# Antibody mutations against a Lentilactobacillus hilgardii DNA-binding helix-turn-helix protein

Target sequence: MIDTNYIKQLRIENHYSQIELSRILGFKTAEKYSRRENGIYNFKAQEIFLLAKFYGIPMEKFFTRKCANSEQIAAKSN

Starting Fv, with heavy (HC) and light (LC) chains each numbered sequentially: VH: QVQLQQSGADLVRPGASVKLSCTASGFTLTVYYMHWVKQRPEQGLEWIGRIDSGSGSTKYAPKFQDKATLTADTSSNTAYLQLSSLTSEDTAVYYCGRLFNQPSWGQGTTLTVSS VL: DIVMTQSQKLMSTSVGDRVSITCKASQIVEKFVAWYQQKPGQSPKPLIYLASIRHTGVPDRFTGSGSGTDFTLTINNVQSDDLADYFCLQDGYSSYTFGAGTKLELK

Here is the predicted structure of the unmutated complex.
């Protein structure tokens, strides 16, 4: 399970807007990012990988402990 | 401010081991990867590896797999690079660094391996 | 390993000029390229990451561009403080690798 609460907290603590992160992820609209951060749509594995690269944080930290291994395995195939 | 303070210059003999330190301030070491880089004038910059100090997970460049060991002490917010079986090829400046957002590099540690 | 080639070892320029420093990857690295500035006796200073994102505090006259294999650092309106060595880094896949550097000097 993707930890969208952690993703939101990380953005706020680092003073980024949702618009800035939408551009980082290559979204054409900020609403695509907002829907993912708010749990309406799931982040794709490639999007989590890019967030991890953007922040310099191990990818596995973006997953809840219950689902981290299965999501991490899917992300590594990317 | 994100800052990395490295240990002072060291002069060691071939065959010995050395442990270089990198203390972080302004961020918690366990959140971000810590990277290590070697610089020699004619060989340029070489990435040694990275550590996730929260899990202890490491990754090394193949050239450094049997030379370098990355560790950390989370209680002191300090990362370490241990170099073993030192030769003259290990004479270099070594940097620790946080990459990507809010990056910071330490000031560098000069290691001289001399008989 | 992915080889990062900076074909220009030395570039001469004048204050006010526009300079482009190139870096070519031996394999596709998408946009996972960073640029660093280094002056003698100093640690590398981060300029650009993810090919085009400036780090905080980097003047907007520095721009990064490229994707895939071909990358460029452009310095507009060169200042004397910009005279330094410039390195690219691929930080996406495999072990990370640096270019050999491009020295920017004043004519």
């Amino acid at each position: 399970m993707i930890d969208t609460n952690y993703i939101k907290q990380l953005r706020i603590e680092n003073h980024y807007s949702q618009i800035e992160l939408s551009r980082i992820l290559g979204f054409k609209t900020a609403e695509k990012y907002s829907r993912r951060e708010n749990g309406i749509y799931n982040f794709k594995a490639q999007e989590i990988f890019l967030l991890a690269k953007f922040y310099g944080i191990p990818m596995e930290k973006f997953f809840t402990r219950k689902c981290a291994n299965s999501e991490q395995i899917a992300a590594k195939s990317n | 401010q994100v800052q990395l303070q490295q240990s002072g210059a060291d002069l060691v003999r071939p065959g010995a081991s050395v442990k270089l330190s990198c203390t972080a301030s302004g961020f918690t070491l366990t959140v971000y990867y810590m990277h290590w880089v070697k610089q020699r004038p004619e060989q340029g910059l070489e990435w040694i590896g990275r550590i996730d100090s929260g899990s202890g997970s490491t990754k090394y460049a193949p050239k450094f797999q049997d030379k370098a060991t990355l560790t950390a002490d989370t209680s002191s917010n300090t990362a370490y690079l241990q170099l073993s079986s030192l030769t003259s090829e290990d004479t270099a400046v070594y940097y620790c660094g946080r990459l990507f957002n809010q990056p910071s590099w330490g000031q560098g540690t000069t290691l001289t391996v001399s008989s | 390993d992915i080889v990062m080639t900076q074909s220009q070892k030395l570039m001469s320029t004048s204050v006010g000029d526009r300079v482009s420093i190139t870096c070519k990857a031996s394999q596709i690295v998408e946009k996972f390229v960073a640029w660093y500035q280094q002056k003698p006796g100093q640690s590398p200073k981060p300029l650009i990451y993810l090919a085009s994102i400036r780090h905080t505090g980097v003047p907007d006259r520095f721009t990064g561009s490229g994707s895939g294999t071909d990358f460029t650092l452009t310095i507009n309106n060169v200042q004397s403080d910009d005279l330094a060595d410039y390195f690219c880094l691929q930080d996406g896949y495999s072990s990370y690798t640096f270019g050999a550097g491009t020295k920017l000097e004043l004519k």

All structures and binding effects here are model predictions, not experimental findings.

## The third loops and the light-chain face

Q: What is your best estimate: does HC p.Gln102Lys + LC p.Gly92Tyr strengthen, weaken or preserve binding?

A: Preserves it, by this prediction. HC Lys102 hydrogen-bonds to the backbone of target Asn14, a residue the glutamine only grazes, and LC Tyr92 rests against target Phe49. The added contacts bring no clear benefit, so the starting design remains the template, the best design so far and the basis of the next variant.

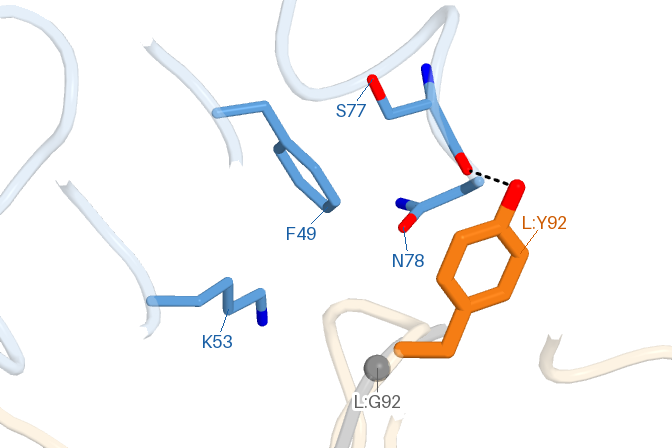
LC p.Gly92Tyr, with the old residue gray, the new one orange, and target Phe49, Lys53, Ser77 and Asn78 blue. The close-ups each come from a single predicted structure, whose polar contacts are dashed; the description keeps to bonds found in a majority of the models.

Q: If the template acquires HC p.Thr30Glu + LC p.Ile53Leu, which way does binding move?

A: Downward, the model predicts. HC Glu30 keeps the backbone hydrogen bond to target Lys61, and LC Leu53 still meets target Ile24. Elsewhere, HC Tyr32 loses target Tyr55 and LC Leu50 loses target Phe54, so looser packing against these rings may be the cost.

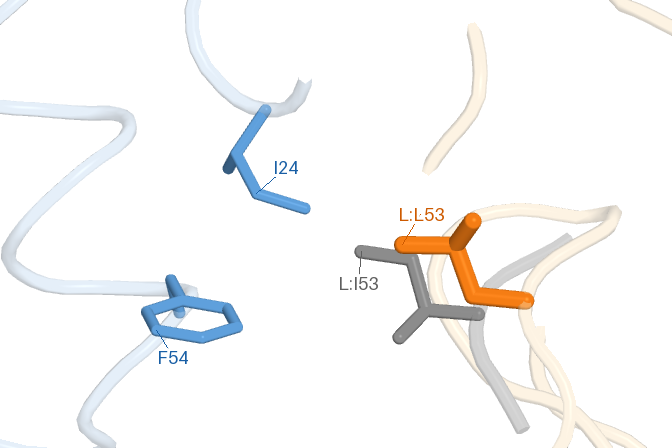
LC p.Ile53Leu beside target Ile24 and Phe54.

Q: Will the target be bound less tightly after HC p.Gln102Lys + LC p.Phe32Tyr?

A: No, more tightly, as modelled. LC Tyr32 keeps the ring's contacts with target Phe49, Leu50 and Lys53, while its hydroxyl allows a hydrogen bond to target Gln46. HC Lys102 bonds to the backbone of target Asn14 and lies against target Tyr16, and a like-charge approach between HC Arg50 and target Lys53 disappears. Either mutation may contribute, and both enter the template.

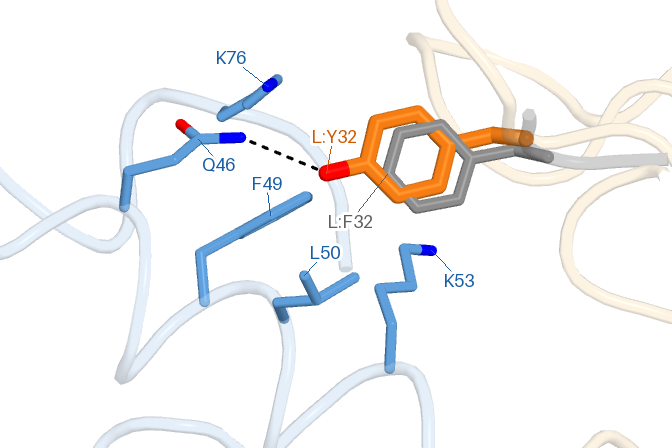
LC p.Phe32Tyr among target Gln46, Phe49, Leu50 and Lys53.

Q: Does LC p.Glu30Trp + LC p.Gly92Tyr + LC p.Ser94Leu make this binder stickier?

A: No, far less sticky, by prediction. LC Glu30's salt bridge to target Lys76 and LC Ser94's backbone hydrogen bond to target Ser77 both vanish, and neither hydrophobic replacement finds a lasting partner. LC Tyr92 again reaches target Phe49, which apparently cannot offset releasing the target's polar tail. The template stays.

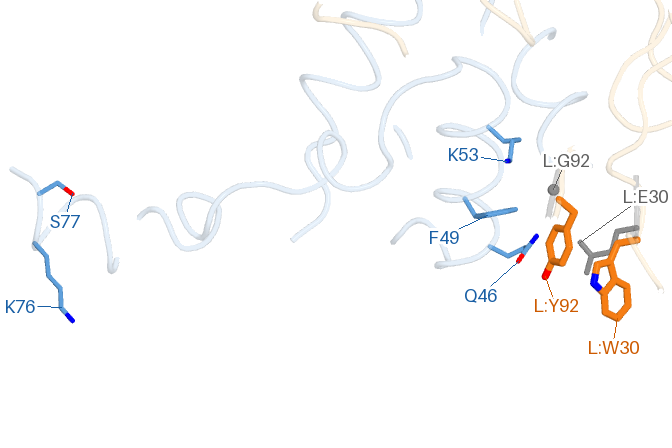
LC p.Gly92Tyr + LC p.Glu30Trp with target Phe49, Lys53, Lys76 and Ser77.

## CDR-H3 and the neighboring light-chain loops

Q: Claim: the HC p.Phe100Gln + LC p.Ile53Phe variant and the template bind about equally. True or false?

A: False; the variant is predicted to bind better. LC Phe53 spans target Arg23 and Ile24, where isoleucine reaches only the latter. HC Gln100 gives up target Lys53 but stays against target Gly56, while HC Tyr32 and HC Asn101 gain hydrogen bonds to target Asn14. These gains seem to outweigh lost light-chain hydrogen bonds to target Gln46 and Lys53. The pair joins the template.

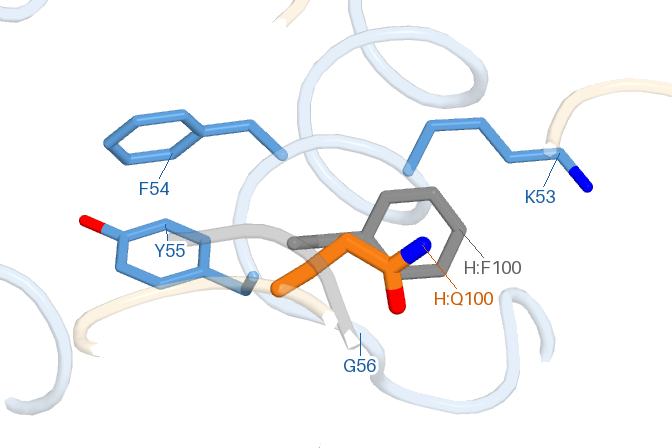
HC p.Phe100Gln beside target Lys53, Phe54, Tyr55 and Gly56.

Q: Can the HC p.Asn101Gly + LC p.Tyr93Phe + LC p.Tyr96Asp variant out-bind the template?

A: No, it ties in the model. HC Gly101 retains the backbone hydrogen bond with target Phe54 but loses asparagine's bonds to target Asn14 and Tyr16 and its contact with target Tyr55. Both LC tyrosines only skim the target, and their replacements make no stable contact. The contacts do not explain why the losses cost so little. The template is kept.

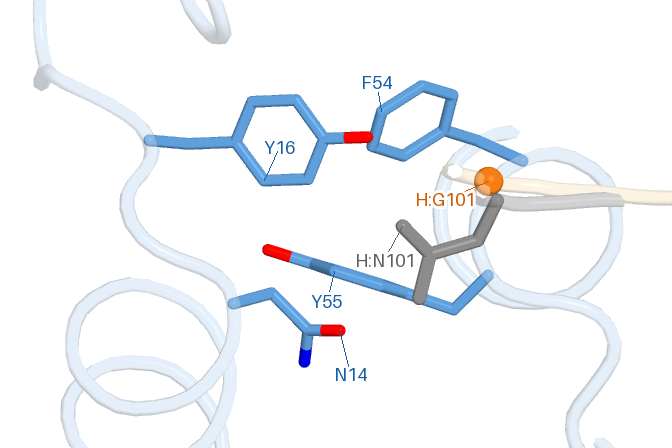
HC p.Asn101Gly with target Asn14, Tyr16, Phe54 and Tyr55.

Q: By your estimate, does HC p.Gln100Phe + HC p.Asn101Lys strengthen, weaken or preserve binding?

A: Weakens it greatly, by the computed estimate. HC Phe100 covers target Lys53 and Phe54 as well as Gly56, but HC Lys101 lacks asparagine's hydrogen bonds to target Asn14 and Tyr16. Bonds from HC Tyr32 to target Asn14 and from LC Gly92 to target Lys53 also go. Extra packing may be a poor exchange for this polar network, and neither mutation is kept.

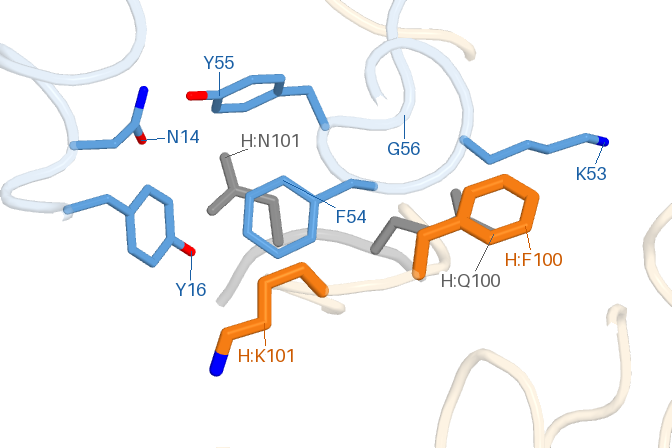
HC p.Asn101Lys + HC p.Gln100Phe near target Asn14, Tyr16 and Lys53 through Gly56.

Q: Suppose the template acquires HC p.Tyr33Arg + HC p.Asn101Leu + LC p.Tyr93Ile. Where does binding move?

A: Sharply downward, the model suggests. HC Arg33 keeps the backbone bond with target Gly56 but loses tyrosine's contact with target Ile57. The salt bridge from HC Asp52 to target Lys61 breaks, perhaps disturbed by the new positive charge. HC Leu101 trades side-chain hydrogen bonds for packing, and LC Ile93 loses a faint contact with target Phe49. The template stands.

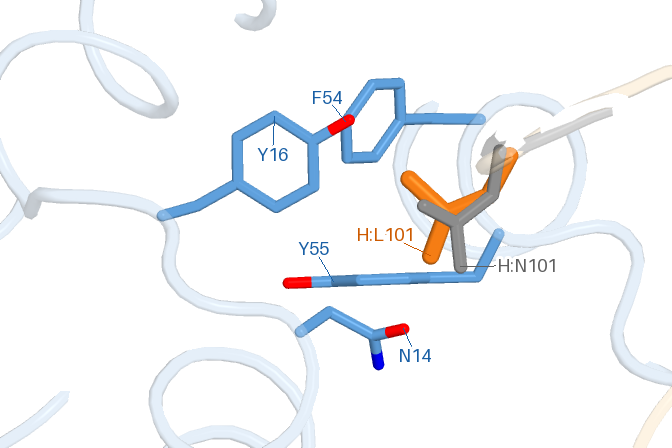
HC p.Asn101Leu among target Asn14, Tyr16, Phe54 and Tyr55.

Q: Will the target be held less tightly after LC p.Asp91Gly + LC p.Tyr93Trp?

A: Yes, less tightly, by prediction. LC Trp93 lies against target Phe49, Ser77 and Asn78, where tyrosine only brushes the first. The backbone hydrogen bond to target Lys53 passes from LC Gly92 to LC Gly91, suggesting a shifted loop. The contacts give no clear reason for the decline, and the template is unchanged.

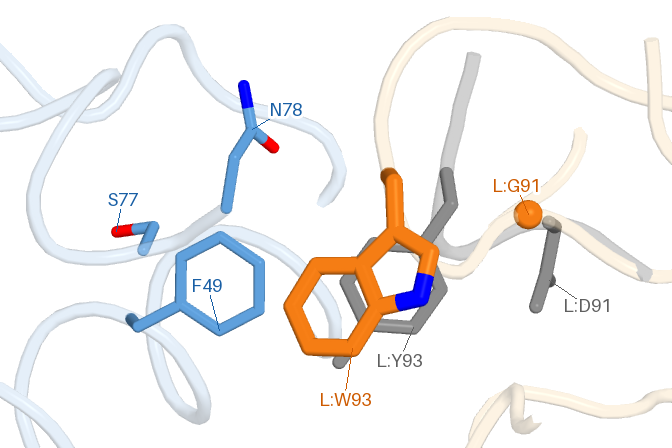
LC p.Tyr93Trp + LC p.Asp91Gly with target Phe49, Ser77 and Asn78, the old binder overlaid on the new pose.

Q: Does HC p.Tyr32Ser + HC p.Gln100Trp + HC p.Asn101Ile make the binder stickier?

A: No, much less sticky in the model. HC Ser32 loses tyrosine's hold on target Asn14 and Ile57, and HC Ile101 offers packing in place of side-chain hydrogen bonds. HC Lys102 also loses its bond to target Asn14. HC Trp100 adds contact with target Ala52 and Lys53, which seemingly cannot repay these losses. All three mutations are dropped.

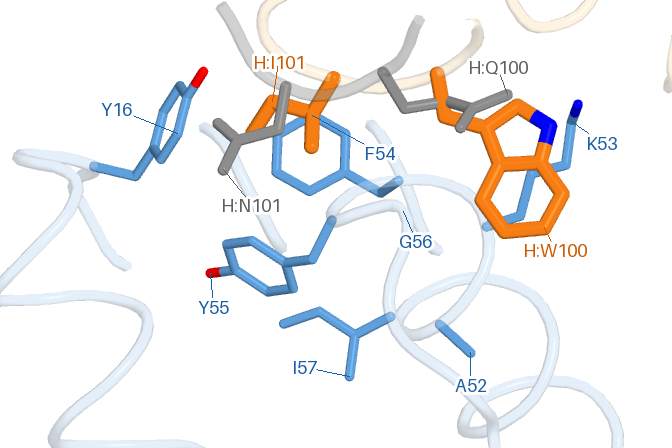
HC p.Asn101Ile + HC p.Gln100Trp with target Tyr16 and Ala52 through Ile57.

Q: Claim: HC p.Asn101Ser + LC p.Gly92Tyr + LC p.Tyr93Asp leaves binding about equal to the template's. True or false?

A: False; the variant is predicted to bind worse. HC Ser101 adds a bond to the backbone of target Phe54 but lacks those to target Asn14 and Tyr16, although HC Arg98 picks up the former. LC Tyr92 preserves the backbone bond to target Lys53, LC Asp93 finds no partner, and LC Lys31 leaves target Leu50. No single cause is isolated, and the template stays.

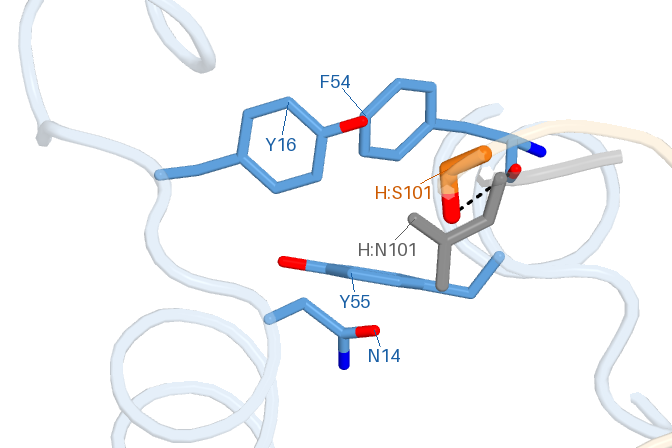
HC p.Asn101Ser beside target Asn14, Tyr16, Phe54 and Tyr55.

## The heavy-chain loops around target Gly56, and the light-chain flank

Q: Can the HC p.Tyr33Thr + LC p.Leu50Met + LC p.Phe53Tyr variant out-bind the template?

A: No, it is predicted to fall far short. HC Thr33 keeps the backbone bond with target Gly56 but no longer covers target Ile57 and Pro58, and HC Asp52 loses its salt bridge. LC Met50 and LC Tyr53 both retain target Ile24 while losing target Leu50 and Arg23, respectively. Thinner packing on both chains plausibly matters, and the template is retained.

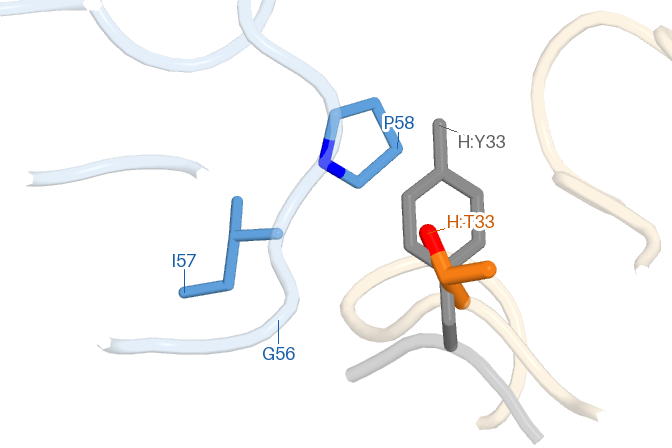
HC p.Tyr33Thr beside target Gly56, Ile57 and Pro58.

Q: Would you estimate that HC p.Tyr32Thr + HC p.Ser53Ala + LC p.Gly92Tyr strengthens, weakens or preserves binding?

A: Strengthens it, by this prediction. HC Thr32 exchanges tyrosine's contacts with target Asn14 and Ile57 for hydrogen bonds to the backbone of target Tyr55 and Gly56, a job suited to a short hydroxyl side chain. LC Tyr92 adds packing against target Phe49 and keeps the backbone bond to target Lys53. HC Ala53, like the serine, makes no lasting contact. The credit cannot be divided, and all three enter the template.

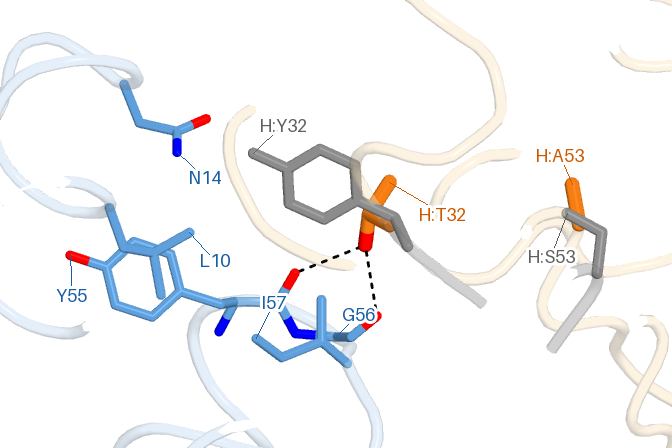
HC p.Tyr32Thr + HC p.Ser53Ala with target Asn14, Tyr55, Gly56 and Ile57.

Q: If the template takes on HC p.Asp52Tyr + HC p.Asn101Pro, which direction does binding go?

A: Probably nowhere; predicted binding stays flat. HC Tyr52 replaces the salt bridge to target Lys61 with packing and still meets target Pro58. HC Pro101 loses all of asparagine's hydrogen bonds to the target but nestles against target Tyr16, Phe54 and Tyr55. Ring packing may balance the polar losses. The template does not change.

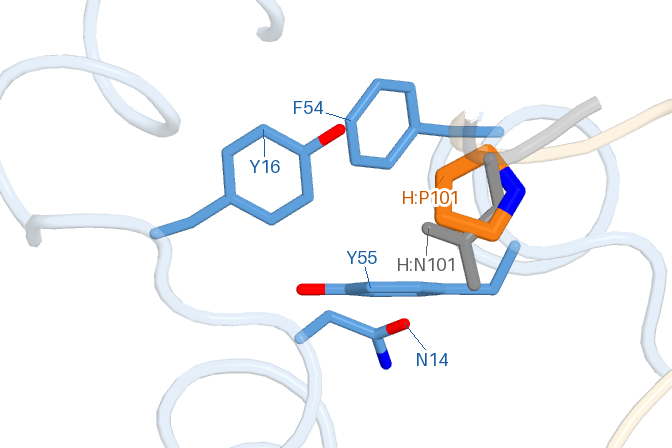
HC p.Asn101Pro among target Asn14, Tyr16, Phe54 and Tyr55.

Q: Will the target be bound less tightly after HC p.Asn101Ser + LC p.Lys31Ile?

A: Yes, far less tightly, as computed. HC Ser101 bonds to the backbone of target Phe54 but lets go of target Asn14, Tyr16 and Tyr55. LC Ile31 scarcely reaches target Leu50, against which the longer lysine rests. HC Thr32 also loses its bond to target Tyr55, hinting at wider loosening. Neither mutation is kept.

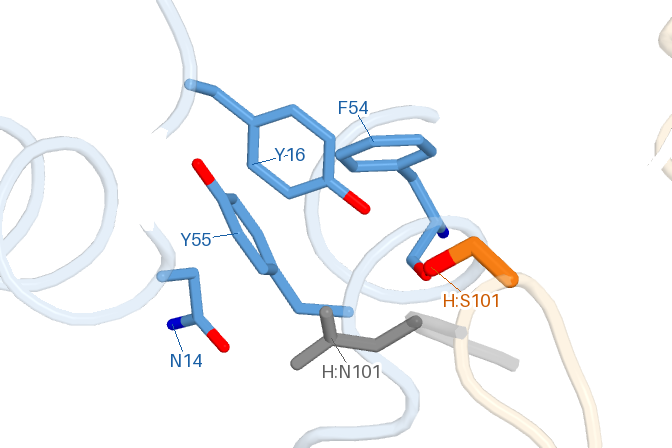
HC p.Asn101Ser with target Asn14, Tyr16, Phe54 and Tyr55.

Q: Does HC p.Ser57Lys + HC p.Leu99Asn + HC p.Asn101Ser make this binder stickier?

A: No, it is expected to be far less sticky. The variant cannot be placed reliably on the target, so its contacts offer no explanation. Of the three original residues, only HC Asn101 steadily engages the target. HC Leu99 might support the loop's shape, but that is conjecture. The template stays.

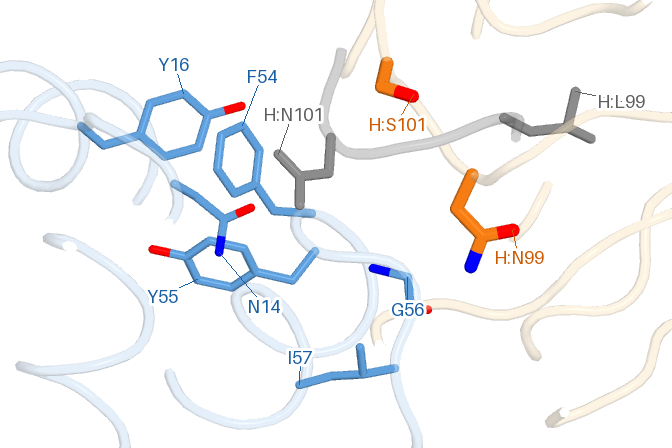
HC p.Asn101Ser + HC p.Leu99Asn overlaid on the template's pose, with target Asn14, Tyr16 and Phe54 through Ile57.

Q: Claim: the HC p.Thr28Ser + HC p.Gln100Gly variant binds about as well as the template. True or false?

A: False; its predicted binding is far worse. HC position 28 has no stable target contact either way, while HC Gly100 only skims the stretch where glutamine presses against target Phe54 and Gly56. Despite some gains nearby, HC Thr32 loses its bond to target Tyr55 and HC Tyr33 its packing against target Gly56. Glycine may leave a gap or loosen the loop, and the template is kept.

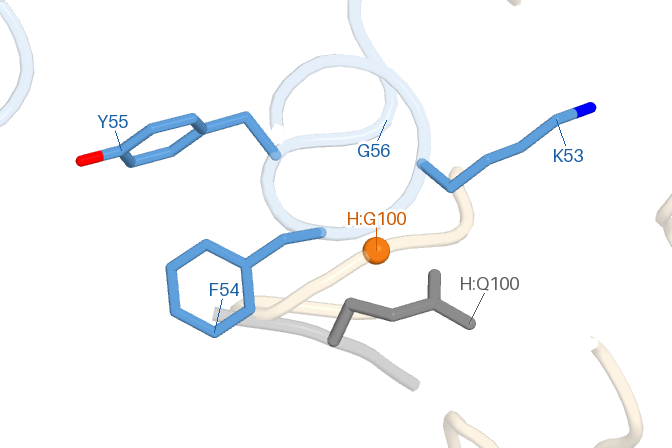
HC p.Gln100Gly beside target Lys53, Phe54, Tyr55 and Gly56.

## The whole interface

The best design carries HC p.Tyr32Thr + HC p.Ser53Ala + HC p.Phe100Gln + HC p.Gln102Lys + LC p.Phe32Tyr + LC p.Ile53Phe + LC p.Gly92Tyr. It is predicted to bind far better than the start, with a confidently modelled interface.

Final sequence: VH: QVQLQQSGADLVRPGASVKLSCTASGFTLTVTYMHWVKQRPEQGLEWIGRIDAGSGSTKYAPKFQDKATLTADTSSNTAYLQLSSLTSEDTAVYYCGRLQNKPSWGQGTTLTVSS VL: DIVMTQSQKLMSTSVGDRVSITCKASQIVEKYVAWYQQKPGQSPKPLIYLASFRHTGVPDRFTGSGSGTDFTLTINNVQSDDLADYFCLQDYYSSYTFGAGTKLELK

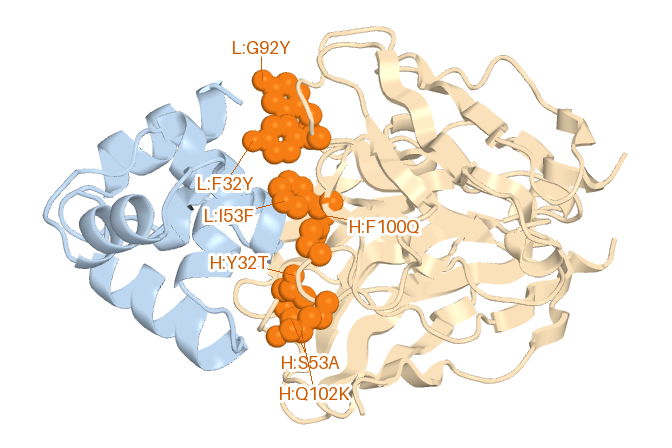
The final complex, with the target pale blue, the binder pale orange and side chains that differ from the start as orange spheres.

Along target Phe54 to Pro58, the predictions favor backbone hydrogen bonds supported by packing: threonine at HC 32, tyrosine at HC 33 and glutamine at HC 100. HC Asn101 and HC Lys102 extend the polar network toward target Asn14. HC Asp52 pairs with target Lys61, though a variant with tyrosine there ties.

On the light chain, they favor aromatic rings against the target's helices: LC Tyr32 and LC Tyr92 around target Phe49 and Lys53, and LC Phe53 over target Arg23 and Ile24. LC Lys31 supplies a long side chain against target Leu50.

Because mutations come in groups, the warnings are inferences. The predictions disfavor removing the ring at HC 33, putting glycine or a large aromatic at HC 100, and making LC 30, 31 or 94 hydrophobic. At HC 101, variants with glycine or proline tie, while those with serine, lysine, leucine or isoleucine lose ground, so the predictions favor leaving asparagine in place.